# Swaps in a minibinder against a pentatricopeptide repeat protein

The target is a pentatricopeptide repeat-containing protein from Pentapetalae, possibly just one domain of it.

Target sequence: MAKQLNMESNMMFVGTALTDMYAKSGDIESSKEVFNRMPEKNEISWTVMIQGLAENGFAEESLLLFEEMQKTSTVAPNELMLLSVLFACSHTGLINEGLEYFNSVEGVYGIKPKGRHYTCVVDNAVSIRTPF

Starting binder: DNVMREWLEIIKKGVKKKIKKYKDDPEFKEVVELLKEELVLIDKIKDSPEAVAKVLLIFIEVFKNAKNNPEIAVKLLKKLEKFVEKEIKKQQ

Backbone model:
């Protein structure tokens, strides 16, 4: 029993560390391969993969993974996930989706918006010179 | 555990890429030699989930902390080599 629990903790820790290492080195394919083969995922595992996808330019995959987490796990969104999602929206032109996530940060997820969430939304609106 | 062995194979692919990248760089000559030795030694580790997890954690430390600096990489790779050799002896 104790030996089995230590192995599960080691696998989650090692898998999360590998996922993060590959994502930060720009090797998103290896990062995804490690993540997808993790037998169990916790808040940190989900956070590093969602963030890694967004920061490496895979914004739609990041958003889809965020939705998958909410459907398939008990992990609640956190500040870093929401920042990653807002970042992903701003860089892919998913402006309405980004505004919906921003407006729901406090009301749906219980996370008070911070300056960096607001800055991400404003920078997106400013950098996109829309004719509308 | 089969999952951790699969992860080790992913790392080995990355190690092979680094060997090819630096094979003609004299600043990385010792790094390349150590990487080649580590590939051989890692294949000798039996499927002990604990041993494989420790090897993976040390490899992560090397990847993160070497930062393409050959002096740091040599120090960390020598640490990995000593650990892997120790684990091989424990399994015999």
């Amino acid at each position: 029993m104790a030996k089995q629990l230590n192995m599960e903790s080691n696998m989650m820790f090692v898998g999360t560390a590998l996922t993060d290492m590959y994502a930060k080195s720009g090797d998103i394919e290896s990062s995804k391969e490690v993540f997808n083969r993790m037998p169990e995922k916790n808040e940190i595992s989900w956070t590093v993969m969602i963030q890694g996808l967004a920061e490496n330019g895979f914004a739609e995959e990041s958003l889809l993974l965020f939705e998958e987490m909410q459907k398939t796990s008990t992990v609640a969104p956190n500040e870093l996930m929401l920042l990653s999602v807002l970042f992903a929206c701003s860089h892919t032109g998913l402006i309405n989706e980004g505004l919906e996530y921003f407006n729901s940060v406090e009301g749906v997820y219980g996370i008070k918006p911070k300056g960096r969430h607001y800055t991400c939304v404003v920078d997106n609106a400013v950098s996109i010179r829309t004719p509308f | 555990d089969n999952v951790m062995r699969e992860w080790l194979e992913i790392i080995k692919k990355g190690v092979k890429k680094k060997i090819k990248k630096y094979k003609d760089d004299p600043e990385f000559k010792e790094v390349v030699e150590l990487l080649k030795e580590e590939l051989v030694l890692i294949d000798k580790i039996k499927d002990s989930p604990e041993a494989v997890a420790k090897v993976l954690l040390i490899f992560i430390e090397v990847f993160k902390n070497a930062k393409n600096n050959p002096e740091i990489a040599v120090k960390l790779l020598k640490k990995l080599e000593k650990f892997v050799e120790k684990e091989i002896k424990k399994q015999q």

All structures and outcomes here are computed rather than measured, with each effect judged by comparing predicted interfaces.

## K64→R

Q: Does predicted binding get worse or better with the binder's K64→R swap?

A: Most likely neither, so the starting design remains the running best. K64, in the binder's helix 3, forms a salt bridge with target D20 and rests against M21. Arginine keeps the positive charge, but this variant cannot be placed reliably on the target, so whether the bridge survives is unknown.

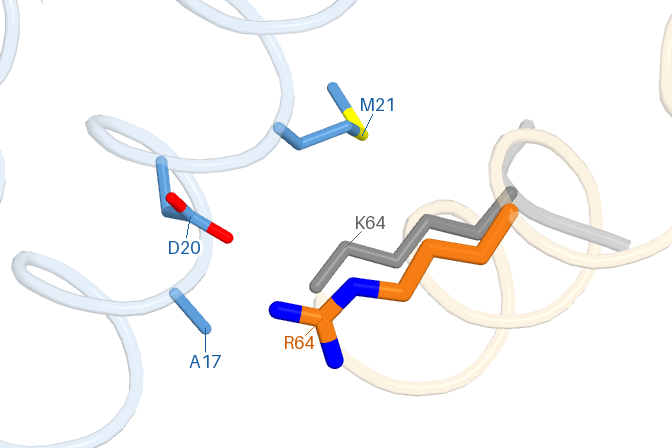
K64→R near target A17, D20 and M21, with the old side chain in gray, the new one in orange and target residues in blue. Each close-up shows one of several predicted models, with close polar atoms joined by dashes; a bond that most other predictions lack is treated as absent in the text.

## I60→L

Q: Rank I60→L against the running best: which is predicted to bind more strongly?

A: The running best. Binder I60, in helix 3, sits against a hydrophobic patch made of target A17, L18 and M21, and with leucine the binding position is uncertain. The two side chains are equal in size but branch at different points, which suggests that shape matters here.

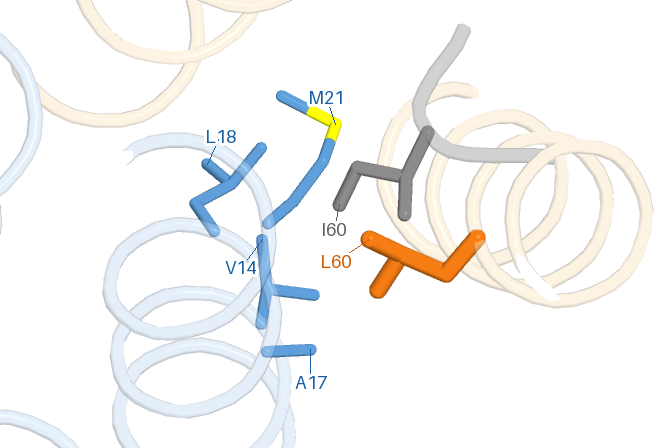
I60→L beside target V14, A17, L18 and M21.

## W7→L

Q: Compared with the running best, does W7→L improve predicted binding?

A: No, it declines. Binder W7, in helix 1, spreads its rings across target M11, V14, G15, L18, V34 and M38. The leucine variant has no dependable pose. Leucine is also hydrophobic, but probably too small to cover that surface.

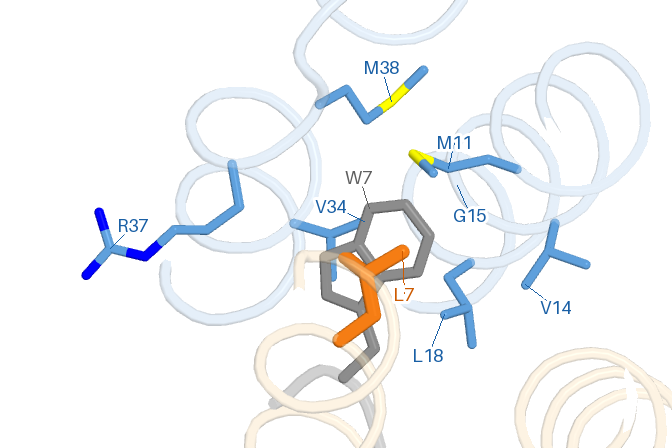
W7→L among target M11, V14, G15, L18, V34, R37 and M38.

## F63→Y

Q: Is binding expected to get worse or better with F63→Y?

A: Most likely neither, and the swap is not kept. Binder F63, in helix 3, leans on target M21. Tyrosine keeps that contact, reaches target S25 and hydrogen-bonds to it. Elsewhere, binder E6 packs against target R37, while binder K13 and K17 form salt bridges with target E33 and D27. These additions may bring little because exposed polar groups already interact well with water.

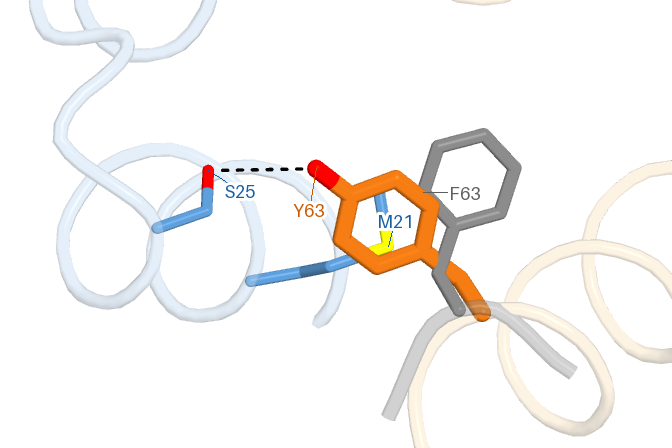
F63→Y with target M21 and S25.

## V3→G, I60→W and K64→I

Q: Which should bind more strongly, the running best or a variant with V3→G, I60→W and K64→I?

A: The running best is the stronger prediction, and the variant's placement is unclear. Glycine removes the helix 1 side chain that touches target M11. In helix 3, tryptophan brings much more bulk to target A17, L18 and M21, and isoleucine cannot form a salt bridge with target D20. Any of these could contribute.

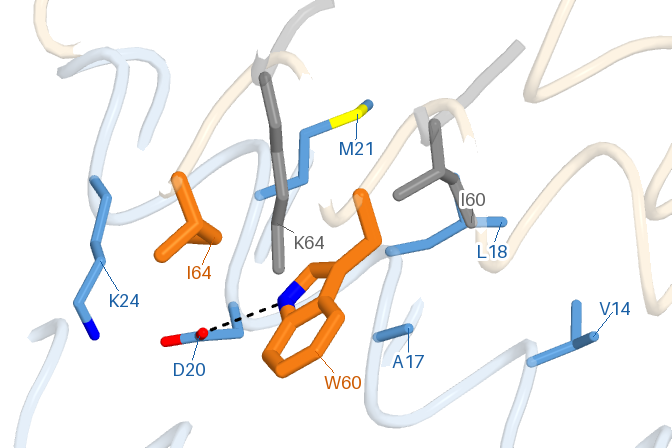
I60→W and K64→I near target V14, A17, L18, D20, M21 and K24.

## I60→V

Q: Does the I60→V variant improve on the running best's predicted binding?

A: Yes, by a large margin, and it becomes the running best. Valine touches the same target residues as isoleucine, A17, L18 and M21, so the contacts alone do not explain the gain. It keeps the branch next to the backbone while being one carbon smaller. A tight space that lets helix 3 settle better with a compact side chain would fit the leucine and tryptophan results too.

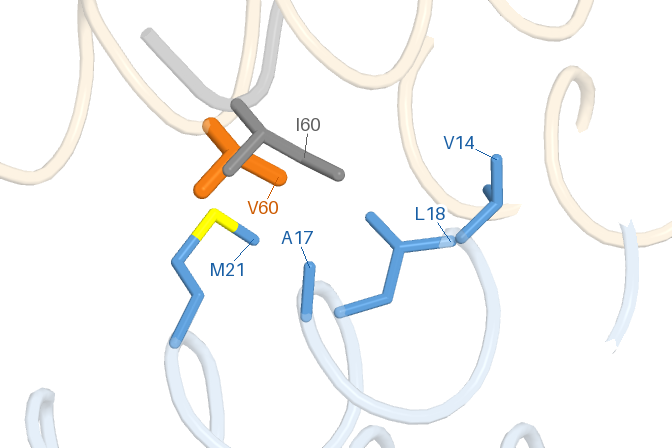
I60→V beside target V14, A17, L18 and M21.

## W7→V

Q: Does W7→V make modelled binding worse or better?

A: Much worse, most likely. In the running best, binder W7 covers its hydrophobic patch and also hydrogen-bonds to the backbone of target V34. Valine's side chain can neither span the patch nor donate that bond, a plausible reason why no trustworthy pose emerges.

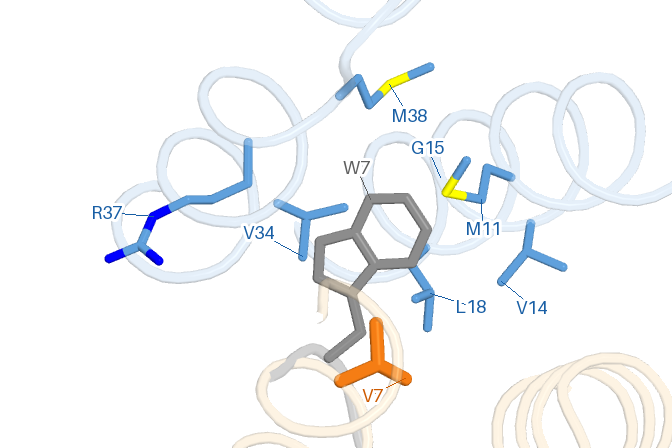
W7→V, laid onto the earlier design's pose, with target M11, V14, G15, L18, V34, R37 and M38.

## V3→Y

Q: How does V3→Y rank against the running best in predicted strength?

A: The running best is far ahead. Binder V3 lies near the start of helix 1, against target M11. Tyrosine's large ring may not fit there, although the variant's pose is too uncertain to show a clash.

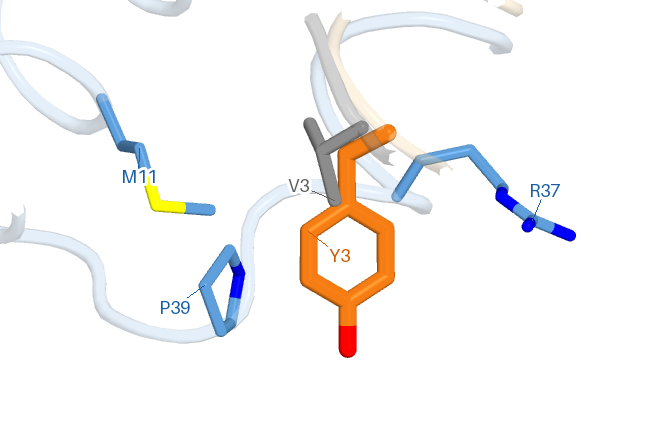
V3→Y near target M11, R37 and P39.

## P49→M

Q: Is binding expected to improve with P49→M?

A: No, it is expected to decline. In helix 3, binder position 49 touches target M7 as either proline or methionine. Binder V3 gains contact with target R37, while binder M4 loses target V14. That rearrangement suggests that replacing rigid proline with a long, flexible side chain shifts how the binder sits.

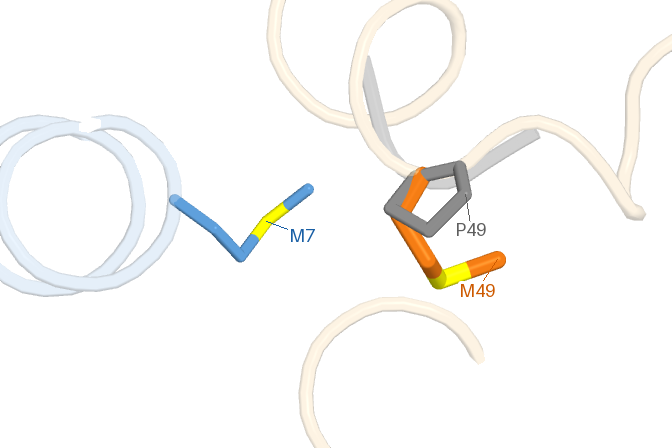
P49→M next to target M7.

## I11→R, A53→G and L57→F

Q: Do I11→R, A53→G and L57→F together make predicted binding worse or better?

A: Far worse, with no clear binding position. Arginine puts a charge where binder I11, in helix 1, meets target L18. Glycine may loosen helix 3 where binder A53 grazes target V14, and phenylalanine may be too bulky where binder L57 meets target F13 and V14. The blame cannot be assigned to any single swap.

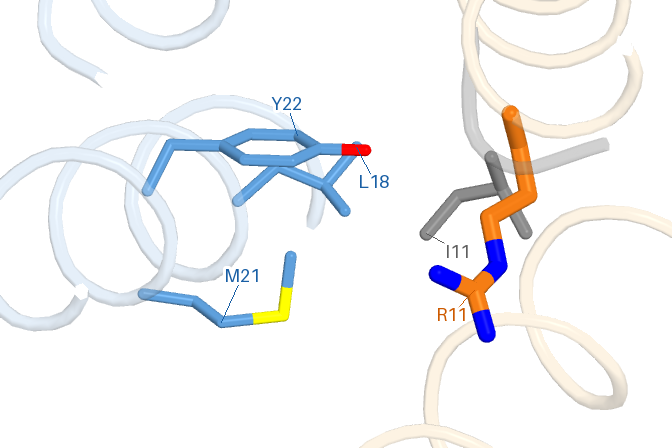
I11→R, laid onto the earlier design's pose, with target L18, M21 and Y22.

## E6→Q, K13→R and N69→D

Q: Rank the variant with E6→Q, K13→R and N69→D against the running best: which is modelled as stronger?

A: The variant appears stronger, and all three swaps are carried forward. In helix 1, binder Q6 replaces the salt bridge to target R37 with a hydrogen bond and packing against the same residue. Binder R13 forms a salt bridge with target E33, where lysine has no lasting contact. Loop position 69 stays clear of the target either way. The gain belongs to the set, since no swap is tested alone.

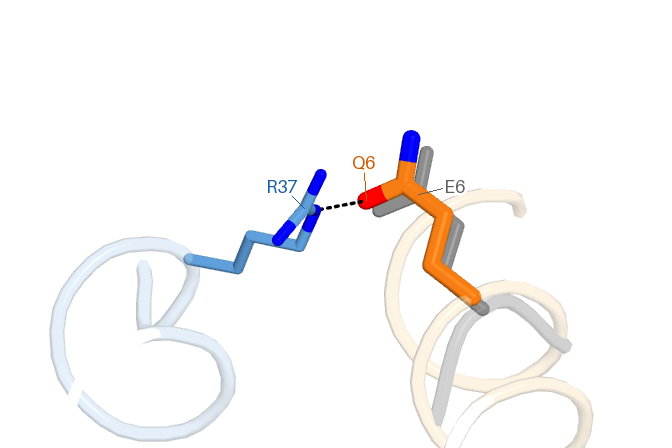
E6→Q beside target R37.

## R13→E

Q: Relative to the running best, does R13→E improve computed binding?

A: No, it declines. Binder position 13 loses its salt bridge with target E33 and makes no stable contact in its place. Glutamate puts a negative charge near another one, so the result suggests that a positive side chain suits this spot.

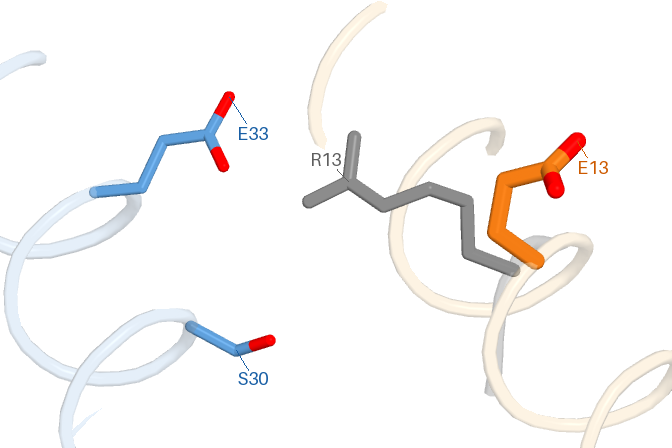
R13→E near target S30 and E33.

## A66→V

Q: Is predicted binding worse or better with A66→V?

A: Better, most likely, making this the running best. Binder position 66, in helix 3, has no regular target contact before or after. Elsewhere, binder V3 gains target R37 and binder F63 gains target Y22, while binder P49 loses target M7. The effect is presumably indirect, perhaps through altered packing within the binder.

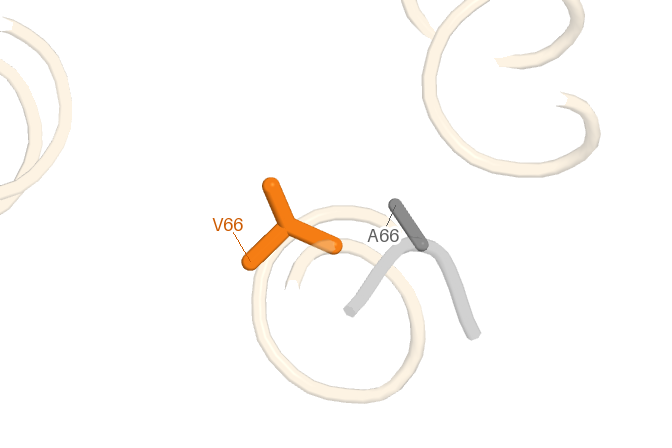
A66→V, with no target residue close enough to be drawn.

## F63→R

Q: Which is expected to bind more strongly, F63→R or the running best?

A: The running best. Binder F63 now rests against both target M21 and Y22. Arginine keeps M21 and hydrogen-bonds to target S25, but gives up Y22, and binder L56 loses target L18. Since tyrosine is tolerated earlier, an aromatic ring seems to matter more here than a bond to S25.

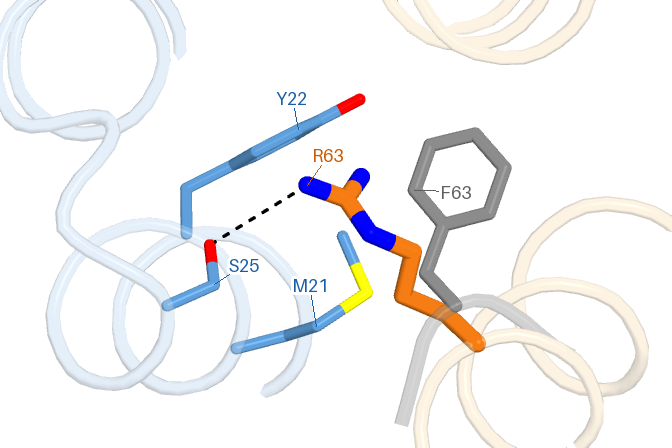
F63→R with target M21, Y22 and S25.

## K64→R on the current running best

Q: In this background, does K64→R improve predicted binding?

A: No, it is on a par, and lysine stays. Binder K64 now only brushes target M21. Arginine makes a salt bridge with target D20, and binder P49 regains target M7. With no net gain, this bridge appears to be worth little.

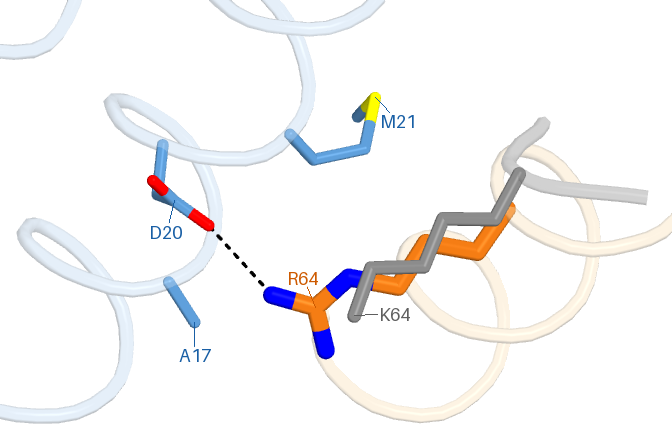
K64→R near target A17, D20 and M21.

## W7→H, R13→T and K17→N

Q: Is binding expected to get worse or better with W7→H, R13→T and K17→N?

A: Much worse, and the variant has no reliable pose. All three swaps lie in the binder's helix 1. Histidine offers a smaller, more polar ring to the patch around target V14 and L18. Threonine cannot form a salt bridge with target E33, and asparagine removes a charge that just reaches target D27. The earlier single swaps make positions 7 and 13 suspects, but their shares cannot be separated.

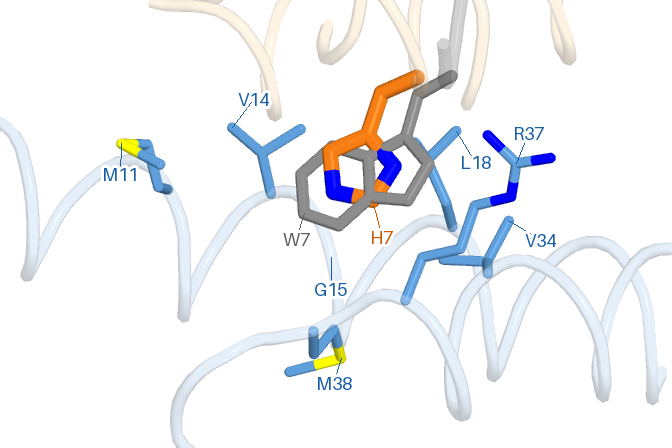
W7→H among target M11, V14, G15, L18, V34, R37 and M38.

## I11→A

Q: Rank I11→A against the running best: which has the stronger predicted binding?

A: Neither; they look equivalent, so isoleucine stays. Binder I11 lies against target L18, whereas alanine only skims target Y22, and binder V3 loses target R37. The packing at position 11 seems dispensable, perhaps because binder W7, L56 and V60 also cover target L18.

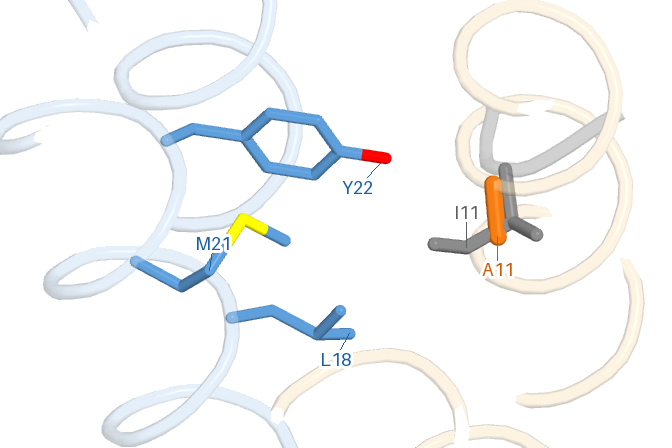
I11→A near target L18, M21 and Y22.

## W7→F, F63→R and K64→R

Q: Do W7→F, F63→R and K64→R together improve modelled binding?

A: No, it declines sharply. Binder F7 keeps target V14, G15, L18 and V34, but loses M11, M38 and the backbone hydrogen bond. Binder R63 holds target M21 without Y22, and binder R64 pairs with target D20. Binder V3 moves from target R37 to P39, and binder L56 loses target L18. Alone, F63→R is plainly worse and K64→R neutral, so the smaller ring at position 7 probably deepens the loss.

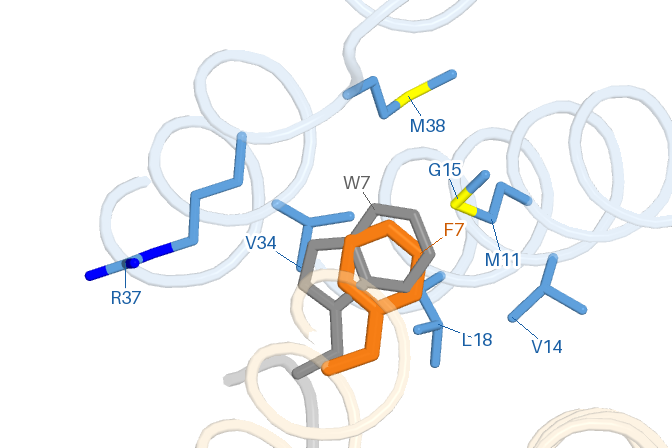
W7→F among target M11, V14, G15, L18, V34, R37 and M38.

## The overall best

The best design carries E6→Q, K13→R, I60→V, A66→V and N69→D. It has a confidently modelled interface and is predicted to bind far better than the start.

Final sequence: DNVMRQWLEIIKRGVKKKIKKYKDDPEFKEVVELLKEELVLIDKIKDSPEAVAKVLLIFVEVFKNVKNDPEIAVKLLKKLEKFVEKEIKKQQ

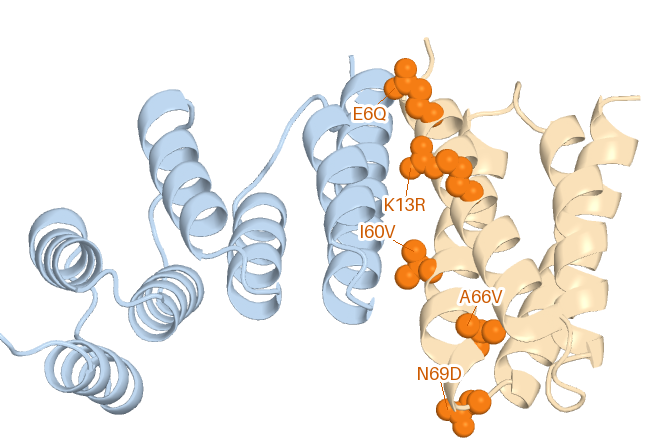
The whole final complex, with the target in pale blue, the binder in pale orange and side chains that differ from the start as orange spheres.

## What this target wants

The predictions favor a closely fitted hydrophobic core built from binder helices 1 and 3. They favor tryptophan at position 7, covering the target patch from M11 to M38 and bonding to the V34 backbone, and compact valine at 60, against target A17, L18 and M21. An aromatic ring suits position 63, beside target M21 and Y22. Binder V3, M4, I10, L56 and L57 complete the packing, though most are not tested individually.

At the edge, the predictions favor a positive side chain at binder position 13, facing target E33. Binder Q6 and D69 are supported only as part of a set, and V66 seems to help indirectly. Position 11 tolerates alanine, and position 64 takes lysine or arginine.

The swaps to avoid, on these predictions, are smaller side chains at binder position 7, leucine or added bulk at 60, tyrosine at 3, glutamate at 13, methionine at 49 and arginine at 63. Extra polar contacts with target D20 or S25 bring no predicted gain in these variants.